# Designing an antibody Fv against Treponema holo-[acyl-carrier-protein] synthase

A glutamate on a helix, flanked by lysines and small nonpolar residues, marks this site on Treponema holo-[acyl-carrier-protein] synthase. All structures and binding outcomes here are computed, not measured.

Target sequence: MVLGIGVDIVKVQRFNSWIQNRKLVERFFSAEEVKILDSKVGVAQSLAARFAAKEAFGKALGTGIRNFELKEVEVKKDSLGKPFLQVSGAAKKLCETVGVEKIHLSISHEKEYAVAFIVLETA

Starting Fv: VH: EVQLQQSGAELVKPGASVKLSCTASGFTSINSLIHWVKQRPEQGLEWIGRIDLNDGDIKYDPKFQGKATITADTSSNAAYLQLSSLTSEDTAVYFCARRGKGGFYWGQGTLVTVSS VL: DIVLTQSPASLAVSLGQRATISCRASESVDLGRFKVLHWYQQKPGQPPKLLIYRASNLASGIPTRFSGSGSRTDFTLTINPVEADDVATYYCQQQRGFPLAFGGGTKLEIK

The predicted pose of the binder on its target:
Amino acid sequence: MVLGIGVDIVKVQRFNSWIQNRKLVERFFSAEEVKILDSKVGVAQSLAARFAAKEAFGKALGTGIRNFELKEVEVKKDSLGKPFLQVSGAAKKLCETVGVEKIHLSISHEKEYAVAFIVLETA
Amino acid sequence: EVQLQQSGAELVKPGASVKLSCTASGFTSINSLIHWVKQRPEQGLEWIGRIDLNDGDIKYDPKFQGKATITADTSSNAAYLQLSSLTSEDTAVYFCARRGKGGFYWGQGTLVTVSS
Amino acid sequence: DIVLTQSPASLAVSLGQRATISCRASESVDLGRFKVLHWYQQKPGQPPKLLIYRASNLASGIPTRFSGSGSRTDFTLTINPVEADDVATYYCQQQRGFPLAFGGGTKLEIK
Repeated sequence: MVLGIGVDIVKVQRFNSWIQNRKLVERFFSAEEVKILDSKVGVAQSLAARFAAKEAFGKALGTGIRNFELKEVEVKKDSLGKPFLQVSGAAKKLCETVGVEKIHLSISHEKEYAVAFIVLETA
Repeated sequence: EVQLQQSGAELVKPGASVKLSCTASGFTSINSLIHWVKQRPEQGLEWIGRIDLNDGDIKYDPKFQGKATITADTSSNAAYLQLSSLTSEDTAVYFCARRGKGGFYWGQGTLVTVSS
Repeated sequence: DIVLTQSPASLAVSLGQRATISCRASESVDLGRFKVLHWYQQKPGQPPKLLIYRASNLASGIPTRFSGSGSRTDFTLTINPVEADDVATYYCQQQRGFPLAFGGGTKLEIK
């Protein structure tokens, strides 16, 4: 059963200045995600896509106020390269409280924009 | 499905300690909390606390701090409730519980009897 | 701490009639769009059994004669029609805030 859905669209250009500011990236991205800054191509686009996913998750959850940090919502990839979310800390505790069992993520992006779509399922 | 197995009944003397266990099956990375609840004979339900089997995070009701210690063994998906300095007030059924879609699904309970 | 007050403490209802049980919270148990209040049935010698989760959602395997309603601080469990198998104690629970809390219980009897 669908518990909630969320979508967010983010301008890639927003993250061009973030590449130079590791501390700003560390505020919103997990330690593992911050390693994107070491890539040679697509850094701003990758940050934009992951940021859109984190924001879409918050919208899908819909708890009224954000009681978690965005870095607690980590975008990972499976063995086939498909992105998925892993939650920790307060974000995980909110999922436990409201009964989230599965988190589905889809990301699409182009040169100028990234979009993320989240579906939260309960059992 | 969510299933919980609790350890067997305990008969213990005042002043002693006891350690109760609860093993979860069907554990997932997003459904990893085990809660403990006390029910004295013919009385209501009191939440003791909970532990996250995934990251070890613990919360207690303050009135059970010093009485109850919750621990876990992530390799066996087990949570433990240790009760110290037992008195007659600790005679109760102790439940472990886990969420389903919302709310709790409960273990069968473990009776602890404190008798001199 | 969020305190849940159930009323009545005991209730006698004829078979086939409606039973209504109230749970009042000392502060809102809403978390955004979620009403984090649950209802349980407990028979002697058994663990509690989930009836209703998040105020109004019927748990798996629970008959439709059980229903829940309410928001923020005022919640109701309704049993209609009451059957002999419904003799039990009923508890509400909030999971909005720590410590988690249960109501004091309502004992349902058939008169």

Numbering runs sequentially along each chain, not by an antibody scheme. Binder residues carry VH or VL, and unprefixed residues are the target's. The glutamate, E96, initially meets CDR-H1 and CDR-H3, while CDR-L1 lies against the loop at T63. Each candidate is built on and compared with the working design, the best so far.

## 1. CDR-H1 and CDR-H2

VH I30->Y + VH D55->Y ranks far lower and yields no reliable pose. VH I30 fits among V87, C95, V100, E101 and I103, whereas VH D55 only grazes K93. Tyrosine may be too bulky for that largely nonpolar patch, though neither edit is tested alone.

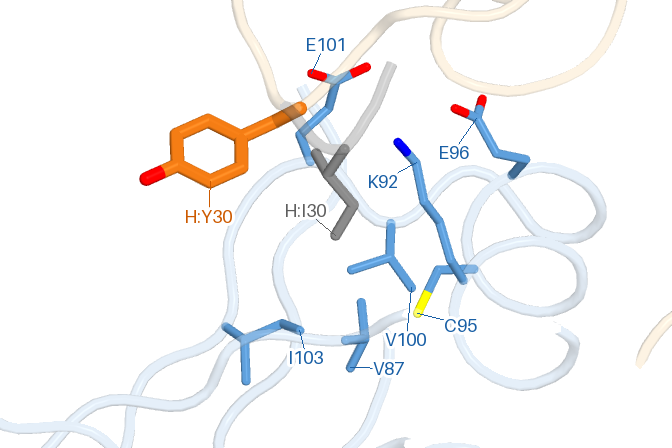
VH I30->Y overlaid on the earlier pose near V87, C95 and I103, with the old side chain gray, the new one orange and target residues blue. These views use one predicted model apiece and draw its polar contacts as dashes; the description keeps to bonds found in a majority of the models.

## 2. CDR-H2

Computed binding goes down with VH D52->E + VH N54->S. The aspartate forms salt bridges with K92 and K93. The longer glutamate keeps only K92 and approaches the like-charged E96, a repulsion that may outweigh the serine's new hydrogen bond to K92.

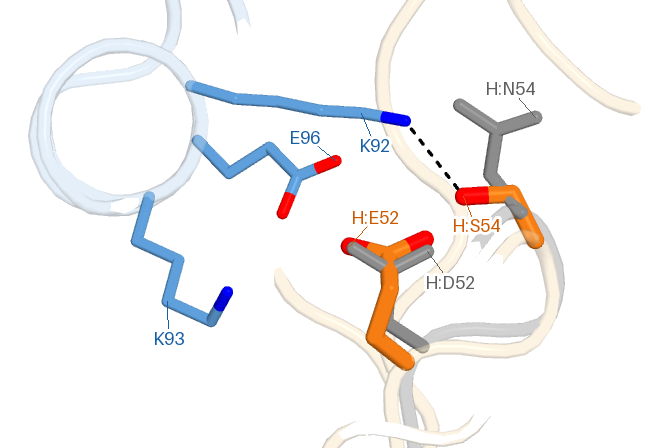
VH D52->E + VH N54->S with K92, K93 and E96.

## 3. CDR-H2 and CDR-L1

VH R50->K + VL F34->Y ranks about the same, so the starting design stays. The tyrosine trades packing on L3 for packing on L61 and a hydrogen bond to its backbone. The lysine gives up only a marginal contact with K93.

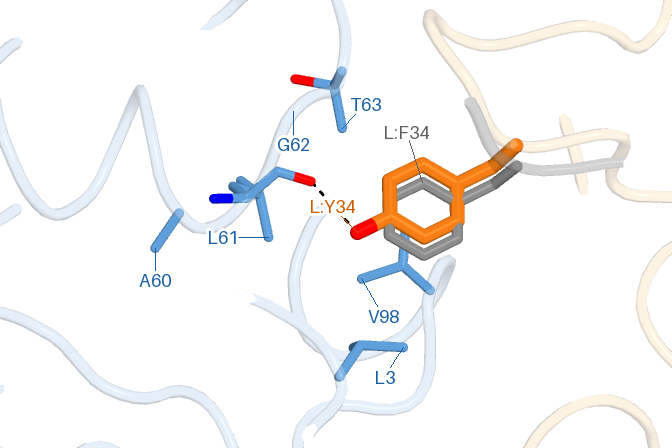
VL F34->Y with L3, L61, T63 and V98.

## 4. CDR-H1 and CDR-H3

VH N31->D + VH K101->R is a much poorer predicted binder, with no dependable pose. VH N31 hydrogen-bonds to E101, so aspartate could put acid against acid. Arginine might also disturb the lysine's fit against A123.

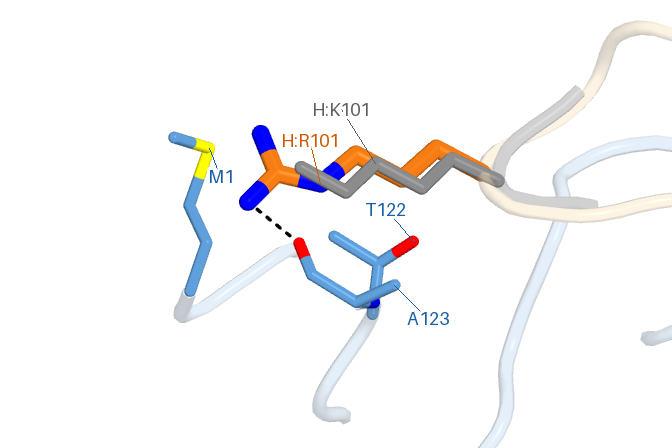
VH K101->R with M1, T122 and A123.

## 5. CDR-H1 and CDR-L1

VH S32->R + VL F34->W leaves computed binding essentially unchanged. The arginine loses the serine's hydrogen bonds to K92 and E96, but salt bridges elsewhere, including VH R50 to E96, may compensate. Tryptophan keeps L3 and V98 and bonds to the L61 backbone, suggesting room for varied aromatics.

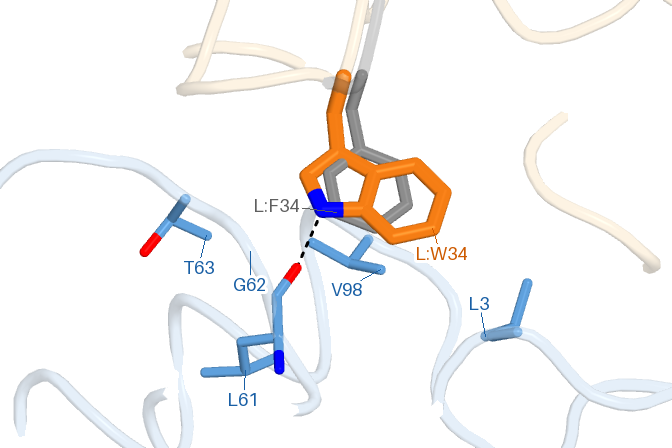
VL F34->W with L3, L61 and V98.

## 6. CDR-H1

VH L33->Y ranks higher and becomes the working design. Leucine rests on K93 and E96, while tyrosine lies against K92 and E96, and VL F98 now meets K93. A flat ring plausibly covers the carbon stems of these charged residues better.

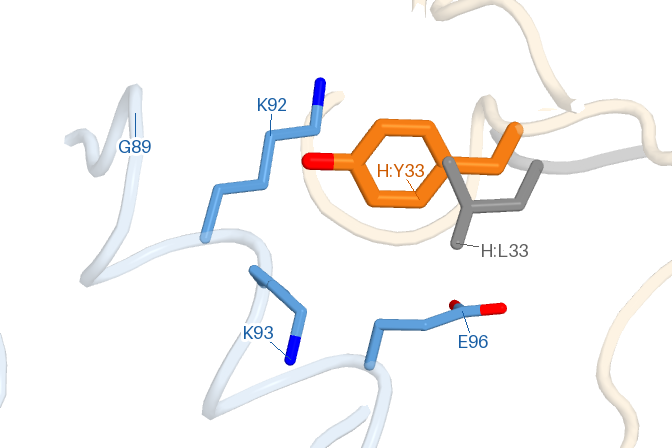
VH L33->Y with K92, K93 and E96.

## 7. CDR-H1 and CDR-L1

VH S32->T + VL L31->F + VL V36->L is predicted to be harmful. Threonine keeps the bond to K92, leucine still meets T97, and phenylalanine adds N67 and V98. However, VL F34 leaves T63 and VH I30 leaves V87, so the added bulk may displace existing contacts.

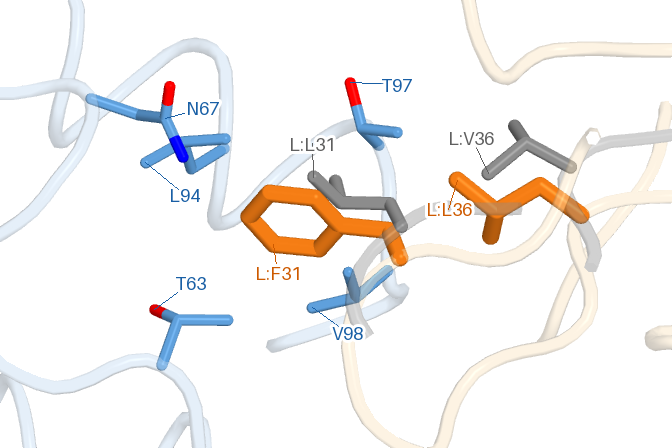
VL L31->F + VL V36->L with T63, N67, L94, T97 and V98.

## 8. CDR-L3

VL Q95->M is predicted to be harmless but brings no gain, and is not kept. Glutamine only brushes K93 and T97, and methionine is similarly distant from E96 and T97.

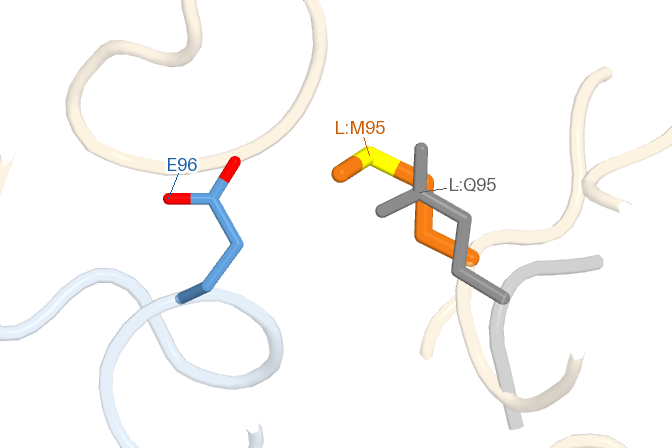
VL Q95->M beside E96.

## 9. CDR-H1 and CDR-L1

The ranking holds steady with VH Y33->F + VL R33->F. VH F33 still covers K92 and E96, suggesting that the ring matters more than the hydroxyl. VL F33 exchanges arginine's hydrogen bonds to the L3 and L61 backbone for packing on A60, L61 and G62, with a main-chain bond to L61.

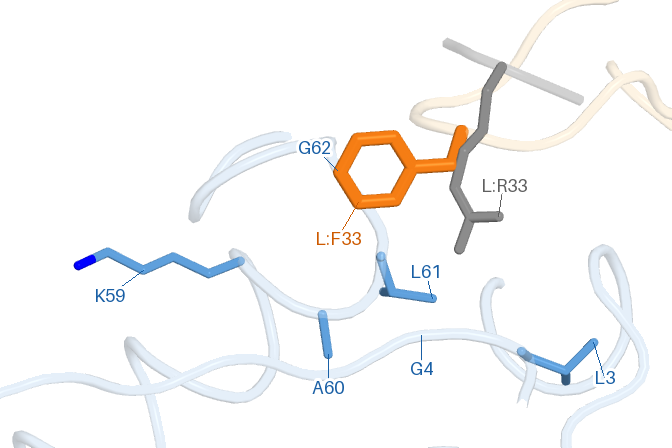
VL R33->F with L3, A60, L61 and G62.

## 10. CDR-H1, CDR-H3 and CDR-L1

VH N31->L + VH R99->A + VL V36->P is a better predicted binder, and all three edits are carried forward. Leucine swaps a hydrogen bond to E101 for packing on C95 and E96. Alanine stays against E96 without arginine's salt bridges to E96 and E101, and proline maintains contact with T97.

VH I30 gains a backbone-to-backbone hydrogen bond with E101. Smaller or less polar side chains may let CDR-H1 settle against that strand, but no edit can be credited alone.

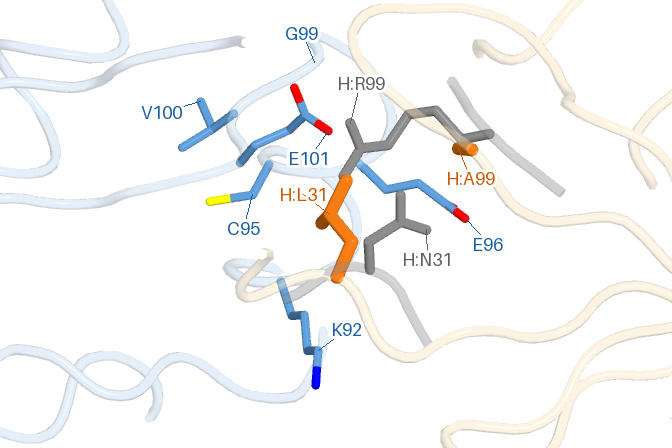
VH R99->A + VH N31->L with C95, E96 and E101.

## 11. CDR-H3

With VH G102->I, computed binding drops sharply. Glycine only skims G99, and isoleucine finds no lasting partner, so contacts explain little. The loop may need a backbone shape that a branched residue resists.

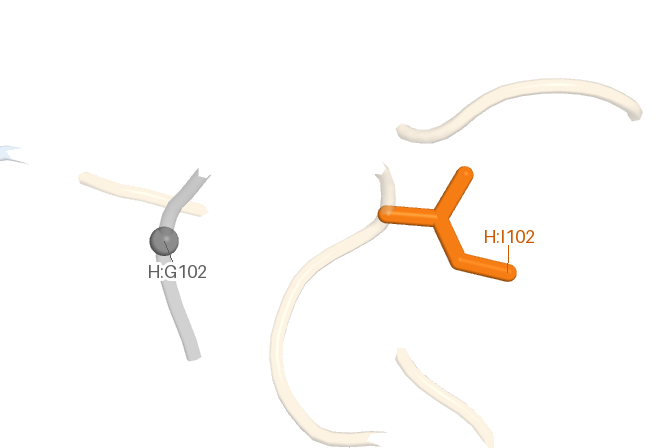
VH G102->I, with the old binder overlaid on the new pose and no target residue near enough to draw.

## 12. CDR-H3 and CDR-L1

VH G100->L + VL P36->A ranks neither better nor worse. Leucine gains packing on E101, while alanine loosens the contact with T97, and VL L31 and VL F34 leave T63. These shifts may cancel out.

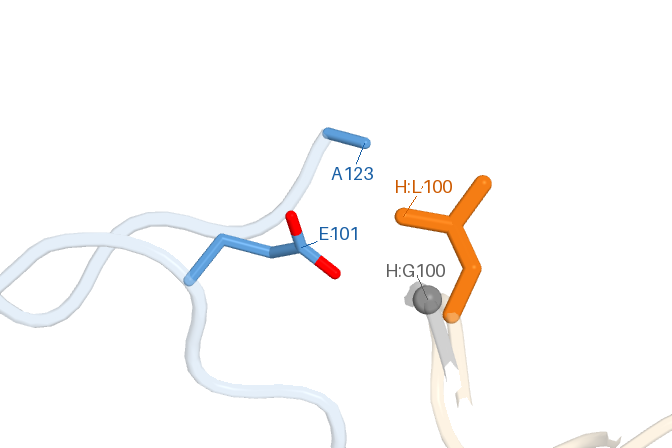
VH G100->L with E101 and A123.

## 13. CDR-L3

VL Q95->Y makes little difference to computed binding. Packing on E96 and T97 replaces backbone hydrogen bonding with K93 and T97, and VH H35 loses its bond to E96. The exchange appears roughly even.

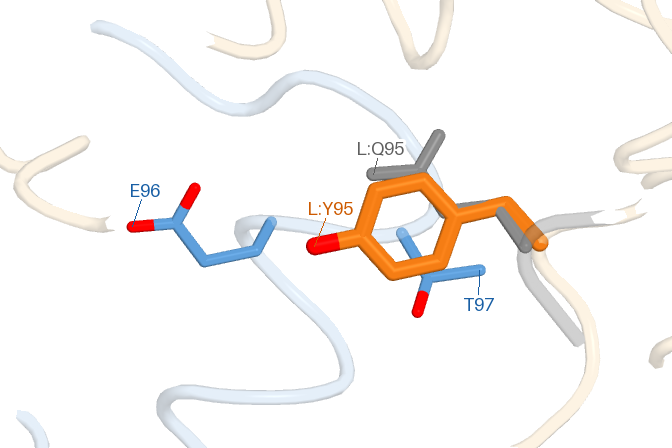
VL Q95->Y with E96 and T97.

## 14. CDR-H1 and CDR-H3

VH T28->R + VH S32->Y + VH A99->Y ranks much worse. VH R28 and VH Y32 make no stable contact, the serine's bond to K92 disappears, and VH Y99 meets G99 instead of E96. VH I30 also leaves C95. The bulk seems to shift the interface in a way that new salt bridges elsewhere cannot repay.

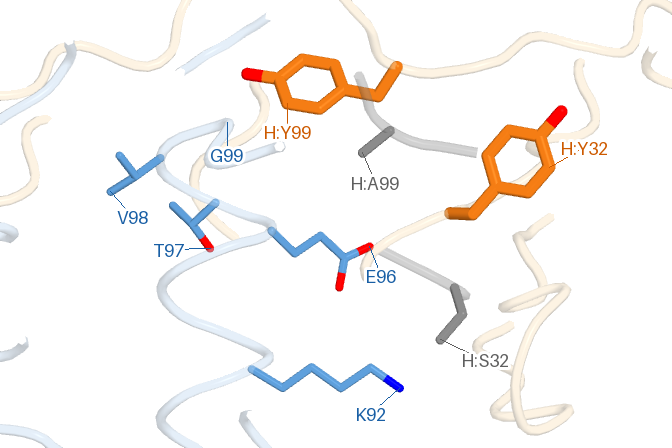
VH A99->Y + VH S32->Y with K92, E96 and G99.

## 15. CDR-H1 and CDR-L1

VH Y33->W + VL L31->M + VL R33->M is predicted to be very harmful, and no trustworthy pose emerges. The edits disturb the ring on K92 and E96, the leucine on T63, L94 and T97, and the arginine's bonds to the L3, A60 and L61 backbone. Tryptophan may be too large, but the cause is unresolved.

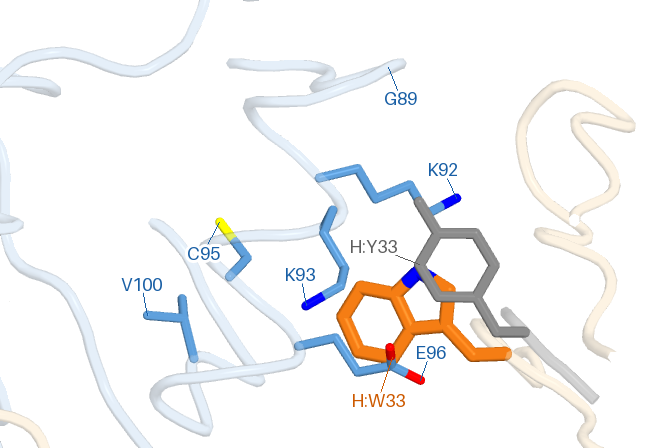
VH Y33->W overlaid on the earlier pose near K92, K93 and E96.

## 16. CDR-H3 and CDR-L3

Computed binding goes up with VH K101->H + VL Q95->M, and both edits are kept. Where lysine simply rests on T122, histidine hydrogen-bonds to it, packs on A123 and makes a backbone bond with E101. Methionine retains the bonds with K93 and T97 and adds packing on E96. Since methionine alone was neutral earlier, histidine is the likelier contributor, although the background has changed.

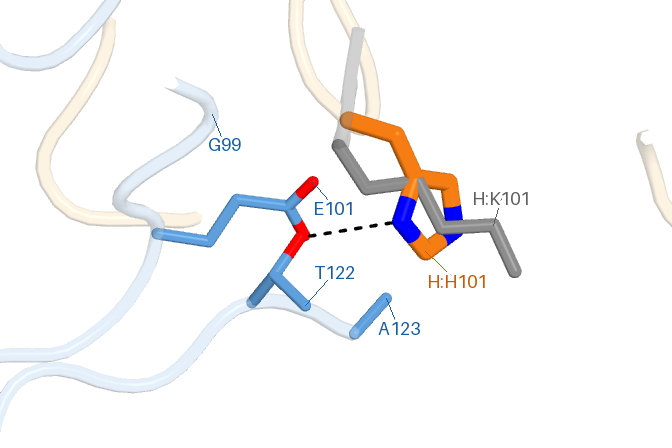
VH K101->H with E101, T122 and A123.

## The final design

Candidate 16 is the best overall and ranks far above the start, with a confidently modelled interface. It carries VH N31->L + VH L33->Y + VH R99->A + VH K101->H + VL V36->P + VL Q95->M.

Final Fv: VH: EVQLQQSGAELVKPGASVKLSCTASGFTSILSYIHWVKQRPEQGLEWIGRIDLNDGDIKYDPKFQGKATITADTSSNAAYLQLSSLTSEDTAVYFCARAGHGGFYWGQGTLVTVSS VL: DIVLTQSPASLAVSLGQRATISCRASESVDLGRFKPLHWYQQKPGQPPKLLIYRASNLASGIPTRFSGSGSRTDFTLTINPVEADDVATYYCQQMRGFPLAFGGGTKLEIK

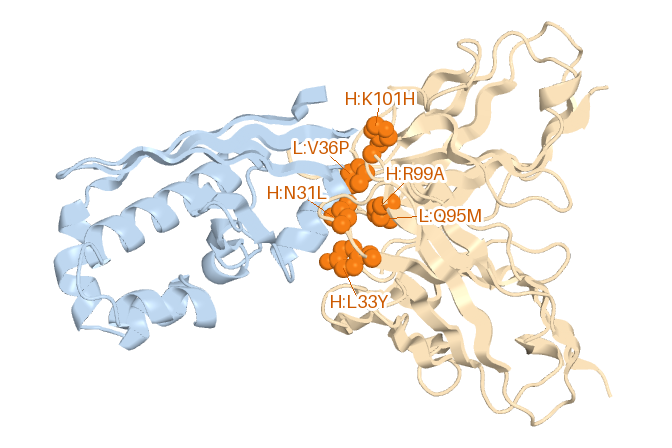
The final complex, with the target pale blue, the binder pale orange and side chains that differ from the start as orange spheres.

## What the target wants

The predictions favor covering the helix around E96 with close packing, rather than multiplying salt bridges. That means tyrosine or phenylalanine at VH 33, with leucine at VH 31 and alanine at VH 99 as a supported combination. VH I30 fits against C95 and I103 and pairs with the E101 backbone. Polar contacts come from VH S32 and VH D52 at K92, VH H35 at E96 and VH H101 at T122.

Around T63, T97 and V98, the predictions favor leucine at VL 31, an aromatic at VL 34 and a compact residue at VL 36. VL 33 accepts arginine or phenylalanine, and VL 95 is permissive.

The clearest edit to avoid is VH G102->I. Tyrosine at VH 30 or VH 99, tryptophan at VH 33, aspartate at VH 31 and glutamate at VH 52 are also suspect, though each appears only alongside other edits.